# Mutations in a minibinder against a glyoxalase superfamily protein

The target was a Glyoxalase/Bleomycin resistance protein/Dioxygenase superfamily protein.

Target sequence: MTIRRVVPDIRCDDLDGSRRFYGLLGFVEVMNLGWVTTLASPSNPTAQLTLMGEDATAAVHPDMSIEVDDVDAVYATVVAAGAEIVHPLQDEEWGVRRFFVRDPNGQVVNVVGHL

Starting minibinder: GKNKTFIVYVFVDGKEVASLRIYNEEDLEEFIEDVKKGEYEIDPEEYDPYKVNRLMVVNLLKRMKGEITLKIEEV

Predicted complex (target, then binder):
């Protein structure tokens, strides 16, 4: 099982202002889905962050996303360890399979794989 | 050779639903073909997070109804 990407998920009230701020740090917009924008480093494709607007589709907003190659195996592992699942393991409309889990500090982690 | 960068704006029934930055012609051509087919392949040994973003857009489009139009700008 391999972690492919770790991406901060930033809740933003002002998406345009946030895009401009992270642009000062060298990030470039690489995908825009309306309420969700992905910024990335031009020189390092895995150096990314997500800007999220008001219309998050889950009941709880994640603090970070961890993309893995086997989301079902990770799910089984964290459930066996007694971790708190805060979004059920399921396929989403945009072609990912994910669940949210809470870490010991209360951070919400979106564990995601692509279908 | 020169790498060309493209911004692709994606419309459904004339409304913009996504945009993508694509860093070469080969990836642009692959994206256009994936949109046309409504399907794609991922090589798990060749992970590319930019391709993952493009495939999220392909998946979004598979679930939408309407005429898909692309506007492609070279930057």
């Amino acid at each position: 099982m391999t972690i492919r990407r770790v991406v901060p998920d930033i809740r933003c009230d002002d998406l345009d202002g946030s895009r401009r701020f992270y642009g000062l740090l060298g990030f470039v917009e690489v995908m825009n889905l309306g309420w969700v924008t992905t910024l990335a480093s031009p020189s390092n494709p895995t150096a990314q962050l997500t800007l999220m607007g008001e219309d998050a589709t889950a009941a709880v907003h994640p603090d970070m996303s961890i993309e893995v190659d086997d989301v079902d195996a990770v799910y089984a592992t964290v459930v066996a360890a007694g971790a708190e699942i805060v979004h059920p393991l399921q396929d989403e409309e945009w072609g990912v399979r994910r669940f949210f889990v809470r870490d010991p500090n209360g951070q919400v982690v979106n564990v995601v794989g692509h279908l | 050779g020169k790498n060309k960068t493209f911004i692709v704006y994606v419309f459904v029934d004339g409304k913009e639903v996504a945009s993508l930055r694509i860093y070469n012609e080969e990836d642009l051509e692959e994206f256009i073909e994936d949109v046309k087919k409504g399907e794609y392949e991922i090589d798990p040994e060749e992970y590319d997070p930019y391709k993952v973003n493009r495939l999220m857009v392909v998946n979004l489009l598979k679930r939408m109804k309407g005429e898909i139009t692309l506007k492609i700008e070279e930057v």

All structures and outcomes described here were predicted by computation, and none was measured in the laboratory.

## p.Asn59Phe

Binder Asn59, in helix 2, lay against target Trp94 and Gly95. Replacing it with phenylalanine left predicted binding essentially unchanged, and the starting design remained the baseline. The ring additionally reached target Glu93 and Leu115, so wider contact alone was apparently no advantage.

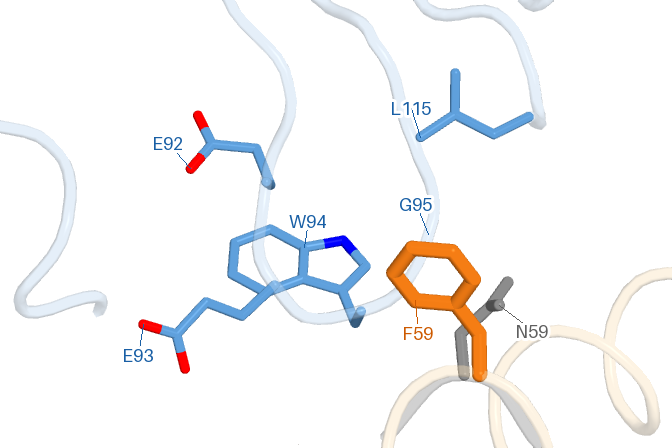
p.Asn59Phe, with the old side chain in gray, the new one in orange, and target Glu93, Trp94, Gly95 and Leu115 in blue. Here and below, any dashes link polar atoms that lie close in one sampled model; the discussion ignores those that don't recur across predictions.

## p.Ala18Thr

Threonine replaced binder Ala18, a strand 2 residue that grazed target Asn32 and Leu33. The variant ranked far worse and was discarded. It could not be placed reliably on the target, leaving no contacts to interpret. A branched side chain may have disturbed the adjacent backbone pairing of binder Ser19 with target Asn32.

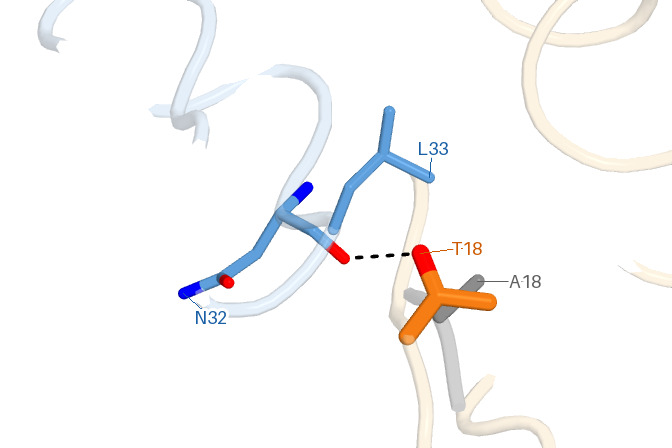
p.Ala18Thr beside target Asn32 and Leu33.

## p.Asn53Ala

Binder Asn53, which touched target Met31 from helix 2, was shortened to alanine. The variant ranked about level with the baseline and was not adopted. Alanine still reached Met31, suggesting that the amide was dispensable. Elsewhere, binder Leu55 gained contact with target His114, while binder Leu20 and Tyr50 lost contact with target Met31 and Pro45, respectively, and binder Tyr47 lost its hydrogen bond to target Arg5.

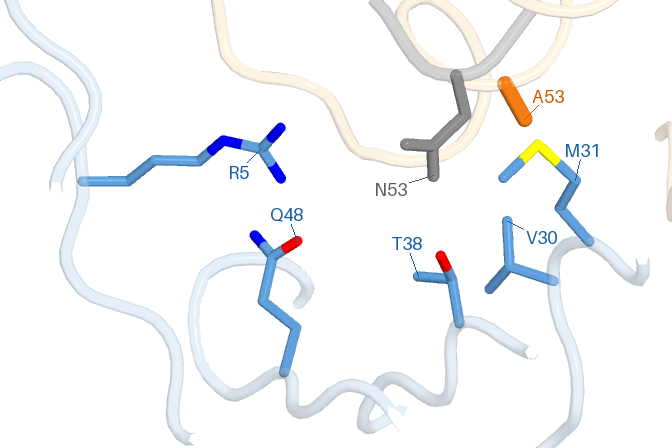
p.Asn53Ala with target Met31, Thr38 and Gln48.

## p.Leu60Ile

In helix 2, binder Leu60 only brushed target Leu33. With isoleucine in its place, the modelled interaction became stronger, and this variant became the baseline. Ile60 rested against both Leu33 and Trp94 of the target. Since the isomers are alike in size, branching nearer the backbone probably fitted these hydrophobic loop residues better.

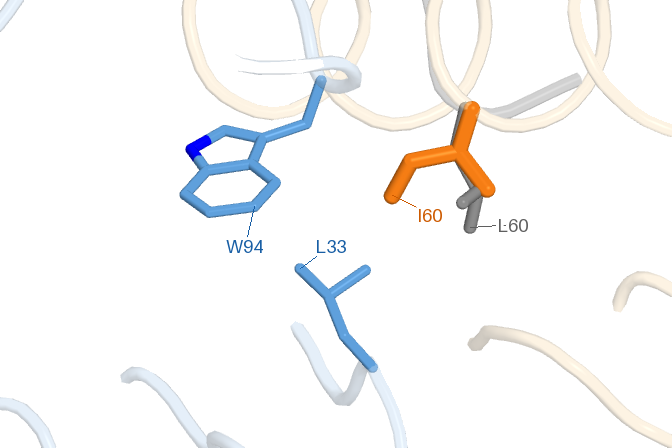
p.Leu60Ile with target Leu33 and Trp94.

## p.Tyr23Phe

Binder Tyr23, a loop residue in marginal contact with target Val30, was changed to phenylalanine. Predicted binding improved, and the mutation joined Ile60 in the baseline. The ring now sat against Val30, perhaps because it could approach this nonpolar side chain more easily without a hydroxyl to keep solvated.

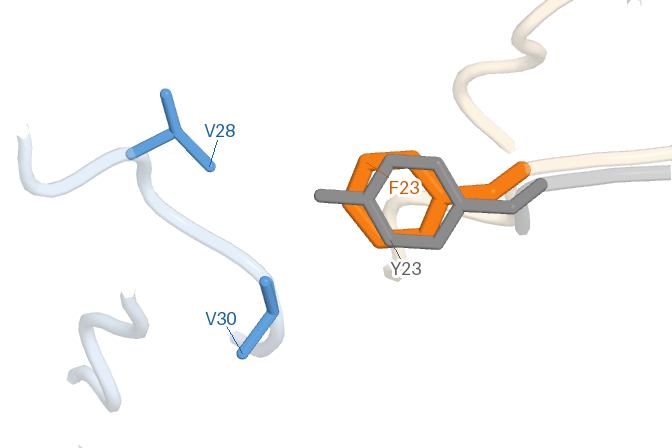
p.Tyr23Phe near target Val28 and Val30.

## p.Arg63Lys

Lysine replaced binder Arg63, which leaned on target Glu93 from helix 2. The mutation was expected neither to help nor to hurt, so arginine stayed. Lysine kept the positive charge but scarcely reached Glu93, suggesting that close packing there mattered little.

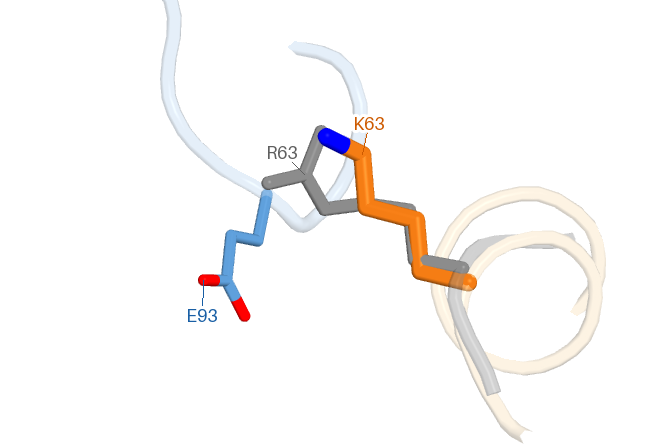
p.Arg63Lys beside target Glu93.

## p.Ile42Leu

Binder Ile42 skimmed target Leu115 from a loop. Exchanging it for leucine made no appreciable difference to the ranking, and the baseline stood. The new contact was equally faint, as might be expected at the rim of an interface.

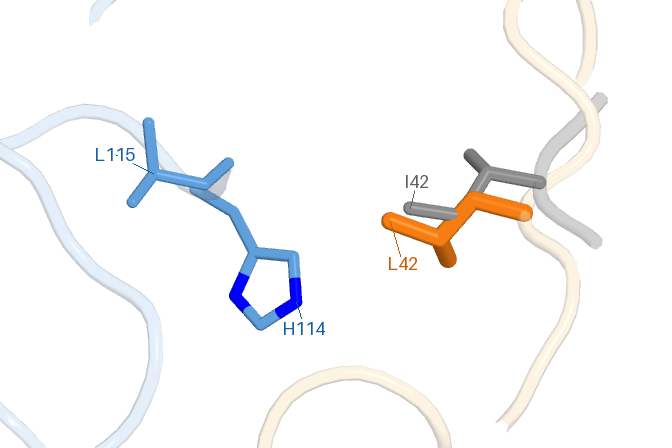
p.Ile42Leu near target His114 and Leu115.

## p.Pro49Leu

Binder Pro49, in helix 2, nestled against target Arg5, Pro45 and Thr46. Substituting leucine was predicted to diminish binding, and proline was kept. Leucine touched the same residues, so the contacts did not explain the loss. Proline's rigid ring may have helped to shape this part of the helix.

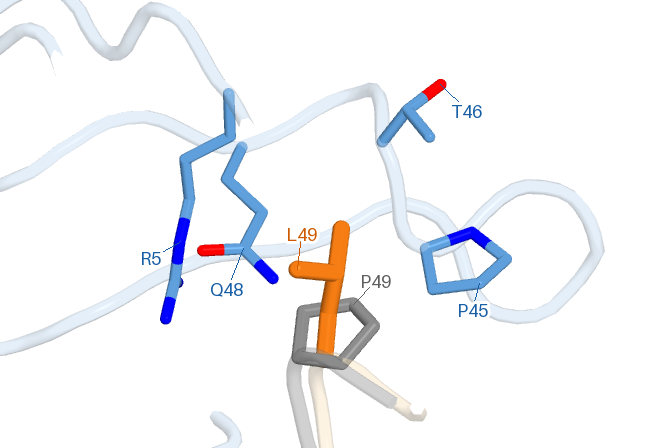
p.Pro49Leu with target Arg5, Pro45 and Thr46.

## p.Pro49Glu

The same binder proline, next to target Arg5, Pro45 and Thr46, was changed to glutamate. This variant ranked worse and was set aside. Glutamate kept those neighbours and added target Gln48. Binder Asn53 also gained a hydrogen bond to Gln48 and binder Val57 met target Met31, although binder Tyr47 no longer lay against target Glu67. That both a hydrophobic and a charged replacement fared worse pointed to a role for proline's geometry.

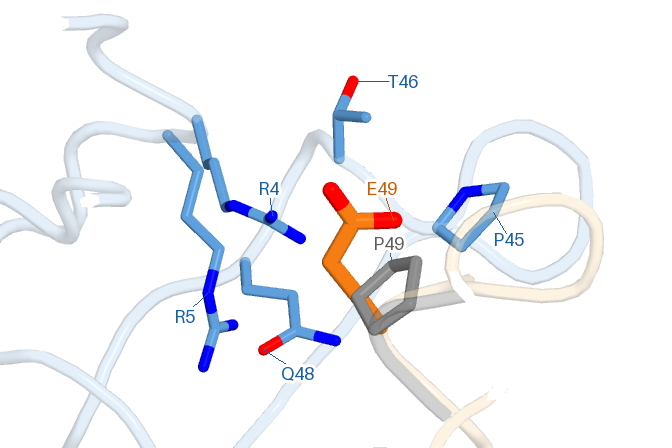
p.Pro49Glu with target Arg5, Pro45, Thr46 and Gln48.

## p.Val17Ile

Binder Val17, on strand 2 at the fringe of target Asn32 and Leu33, was enlarged to isoleucine. Predicted binding was about the same, and valine was retained. The extra carbon left the contact tenuous and presumably had little to engage.

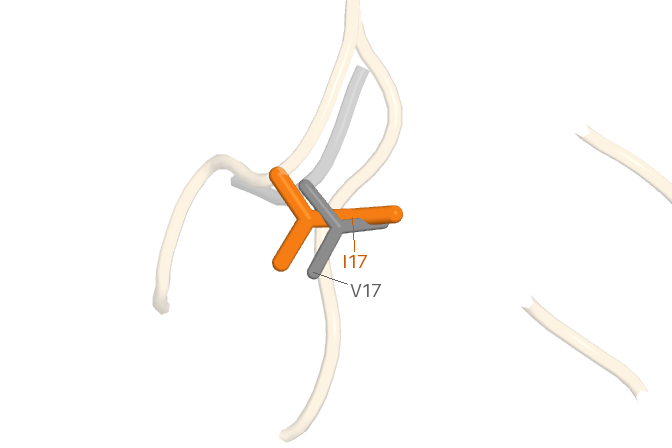
p.Val17Ile, with no target residue close enough to be drawn.

## p.Leu20Phe

Phenylalanine replaced binder Leu20, which met target Met31 from strand 2. The modelled interaction became much weaker, and the mutation was dropped. The ring still touched Met31, but binder Phe23 lost its contact with target Val30, and binder Tyr47 lost its hydrogen bonds to target Arg5 and Glu67. The bulkier residue may have shifted the binder's seating.

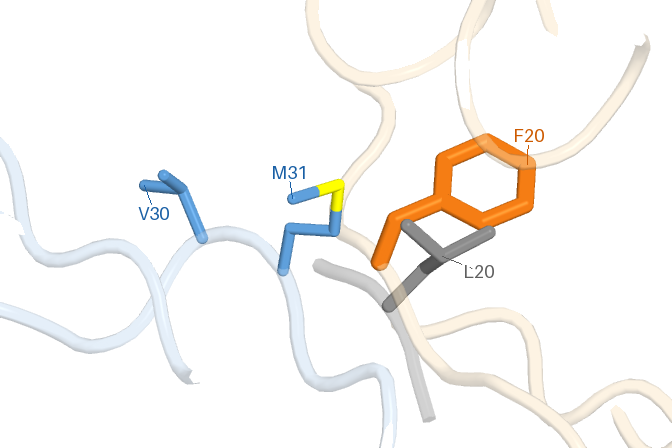
p.Leu20Phe beside target Val30 and Met31.

## p.Arg21Phe

On strand 2, binder Arg21 lay across target Val28 and Val30, hydrogen-bonded to the backbone of target Glu29, and paired its own backbone with that of Val30. Mutation to phenylalanine sharply reduced predicted binding, so the baseline was kept. Phe21 preserved the backbone pairing and touched Glu29 and Val30, while binder Val57 gained contact with target Met31. The likely cost was the loss of the Val28 contact and of the bond to Glu29, which a phenyl ring cannot form.

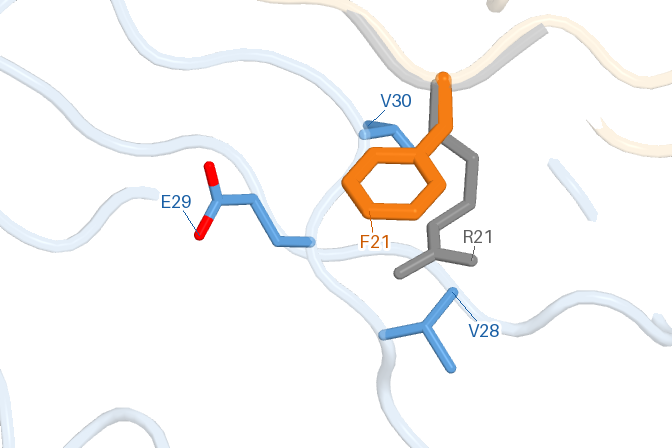
p.Arg21Phe with target Val28, Glu29 and Val30.

## p.Met56Thr

Binder Met56, in helix 2, contacted target Met31 and Trp94. A threonine variant ranked much like the baseline and was not carried forward. Threonine reached both residues, so a long side chain seemed unnecessary, although binder Arg21 lost contact with target Val28.

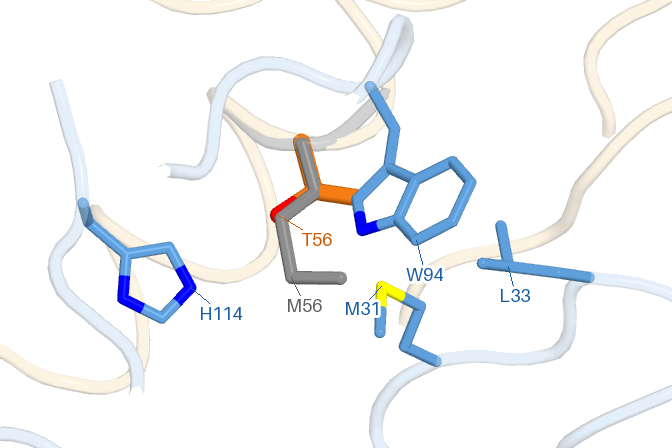
p.Met56Thr among target Met31, Leu33, Trp94 and His114.

## p.Ile42Val

Binder Ile42, in glancing contact with target Leu115, was trimmed to valine. The modelled interaction held roughly steady, and isoleucine remained. Valine made no persistent contact with the target, again suggesting that this loop position contributed little.

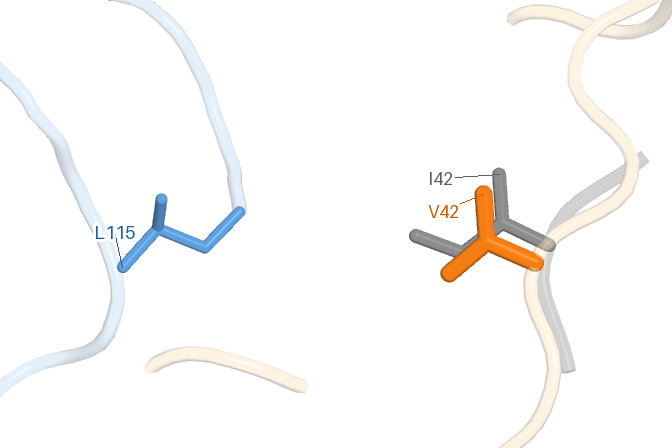
p.Ile42Val near target Leu115.

## p.Tyr50Phe

From helix 2, binder Tyr50 sat against target Val30, Ala40 and Pro45 and hydrogen-bonded to the backbone of target Ser41. Changing it to phenylalanine was predicted to boost binding, and Phe50 entered the baseline alongside Phe23 and Ile60. The hydrogen bond disappeared while the ring kept its neighbours. In this largely nonpolar site, the bond may not have repaid the cost of stripping water from the hydroxyl.

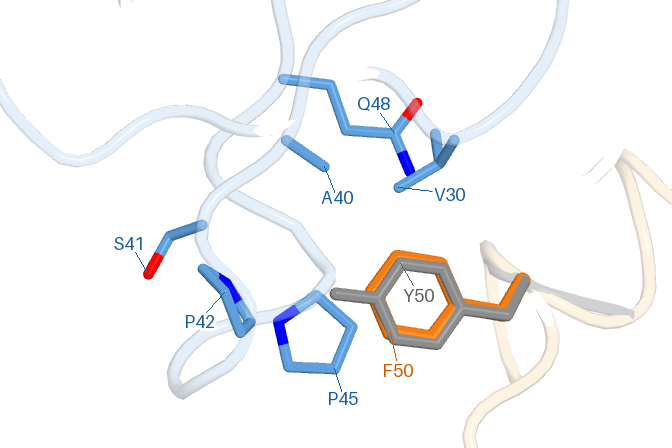
p.Tyr50Phe with target Val30, Ala40, Ser41 and Pro45.

## p.Leu20Met

Binder Leu20, adjoining target Met31, was replaced with methionine. The mutation was expected to hurt and was rejected. Contact with Met31 persisted, offering no direct explanation. Together with the phenylalanine result, this suggested that leucine's compact, branched shape fitted better than either a flexible chain or a ring.

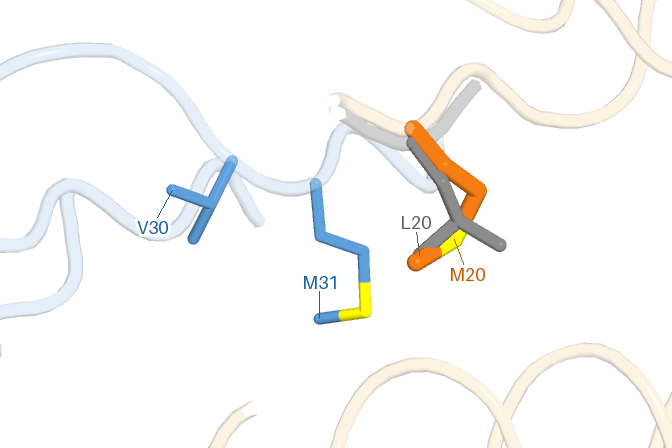
p.Leu20Met beside target Val30 and Met31.

## p.Phe23Leu

Leucine replaced binder Phe23, which by now rested on target Val30 and Pro42. Predicted binding was reduced, and phenylalanine stayed. Leucine lost Val30 and only grazed Pro42, although binder Pro49 picked up contact with target Arg5. The smaller side chain probably could not span the surface that the ring had covered.

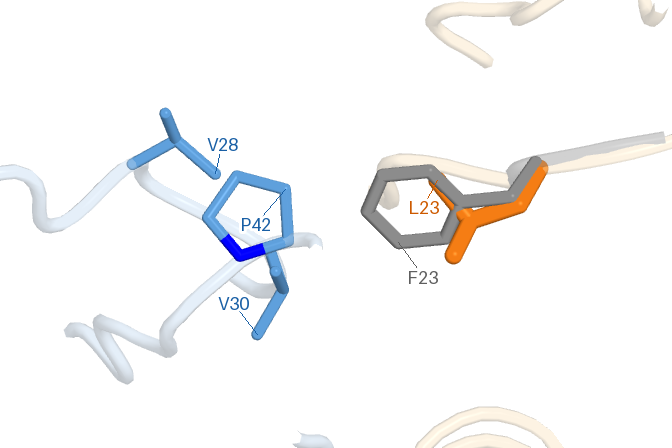
p.Phe23Leu near target Val28, Val30 and Pro42.

## p.Tyr23Phe/p.Tyr50Phe/p.Leu60Ile

The best design carried p.Tyr23Phe/p.Tyr50Phe/p.Leu60Ile. It ranked far better than the starting design, and its interface was predicted with confidence.

Final sequence: GKNKTFIVYVFVDGKEVASLRIFNEEDLEEFIEDVKKGEYEIDPEEYDPFKVNRLMVVNILKRMKGEITLKIEEV

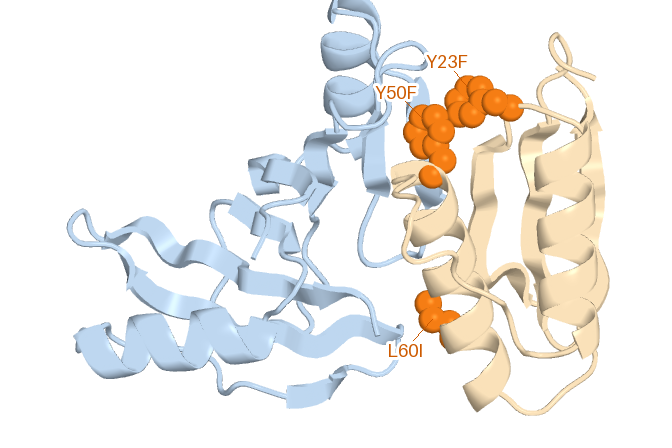
The final complex, with the target in pale blue, the binder in pale orange, and the side chains that differ from the start as orange spheres.

The predictions favored a binder whose strand 2 paired with the target's strand, through backbone hydrogen bonds from binder Ser19 and Arg21 to target Asn32 and Val30. Along this binder strand they preferred a small alanine at 18, leucine at 20 against target Met31, and arginine at 21 bonding to the backbone of target Glu29. Binder Tyr47 supplied hydrogen bonds to target Arg5 and Glu67, but was never varied.

Around that strand, the predictions favored well-fitted nonpolar side chains on the binder: phenylalanine at 23 and 50 around target Val30, proline at 49 against target Pro45 and Thr46, and isoleucine at 60 against target Leu33 and Trp94. Binder positions 17, 42, 53, 56, 59 and 63 tolerated the substitutions tried without benefit. The changes to avoid, by these predictions, were above all threonine at 18 and phenylalanine at 20 or 21, followed by methionine at 20, leucine at 23, and leucine or glutamate at 49.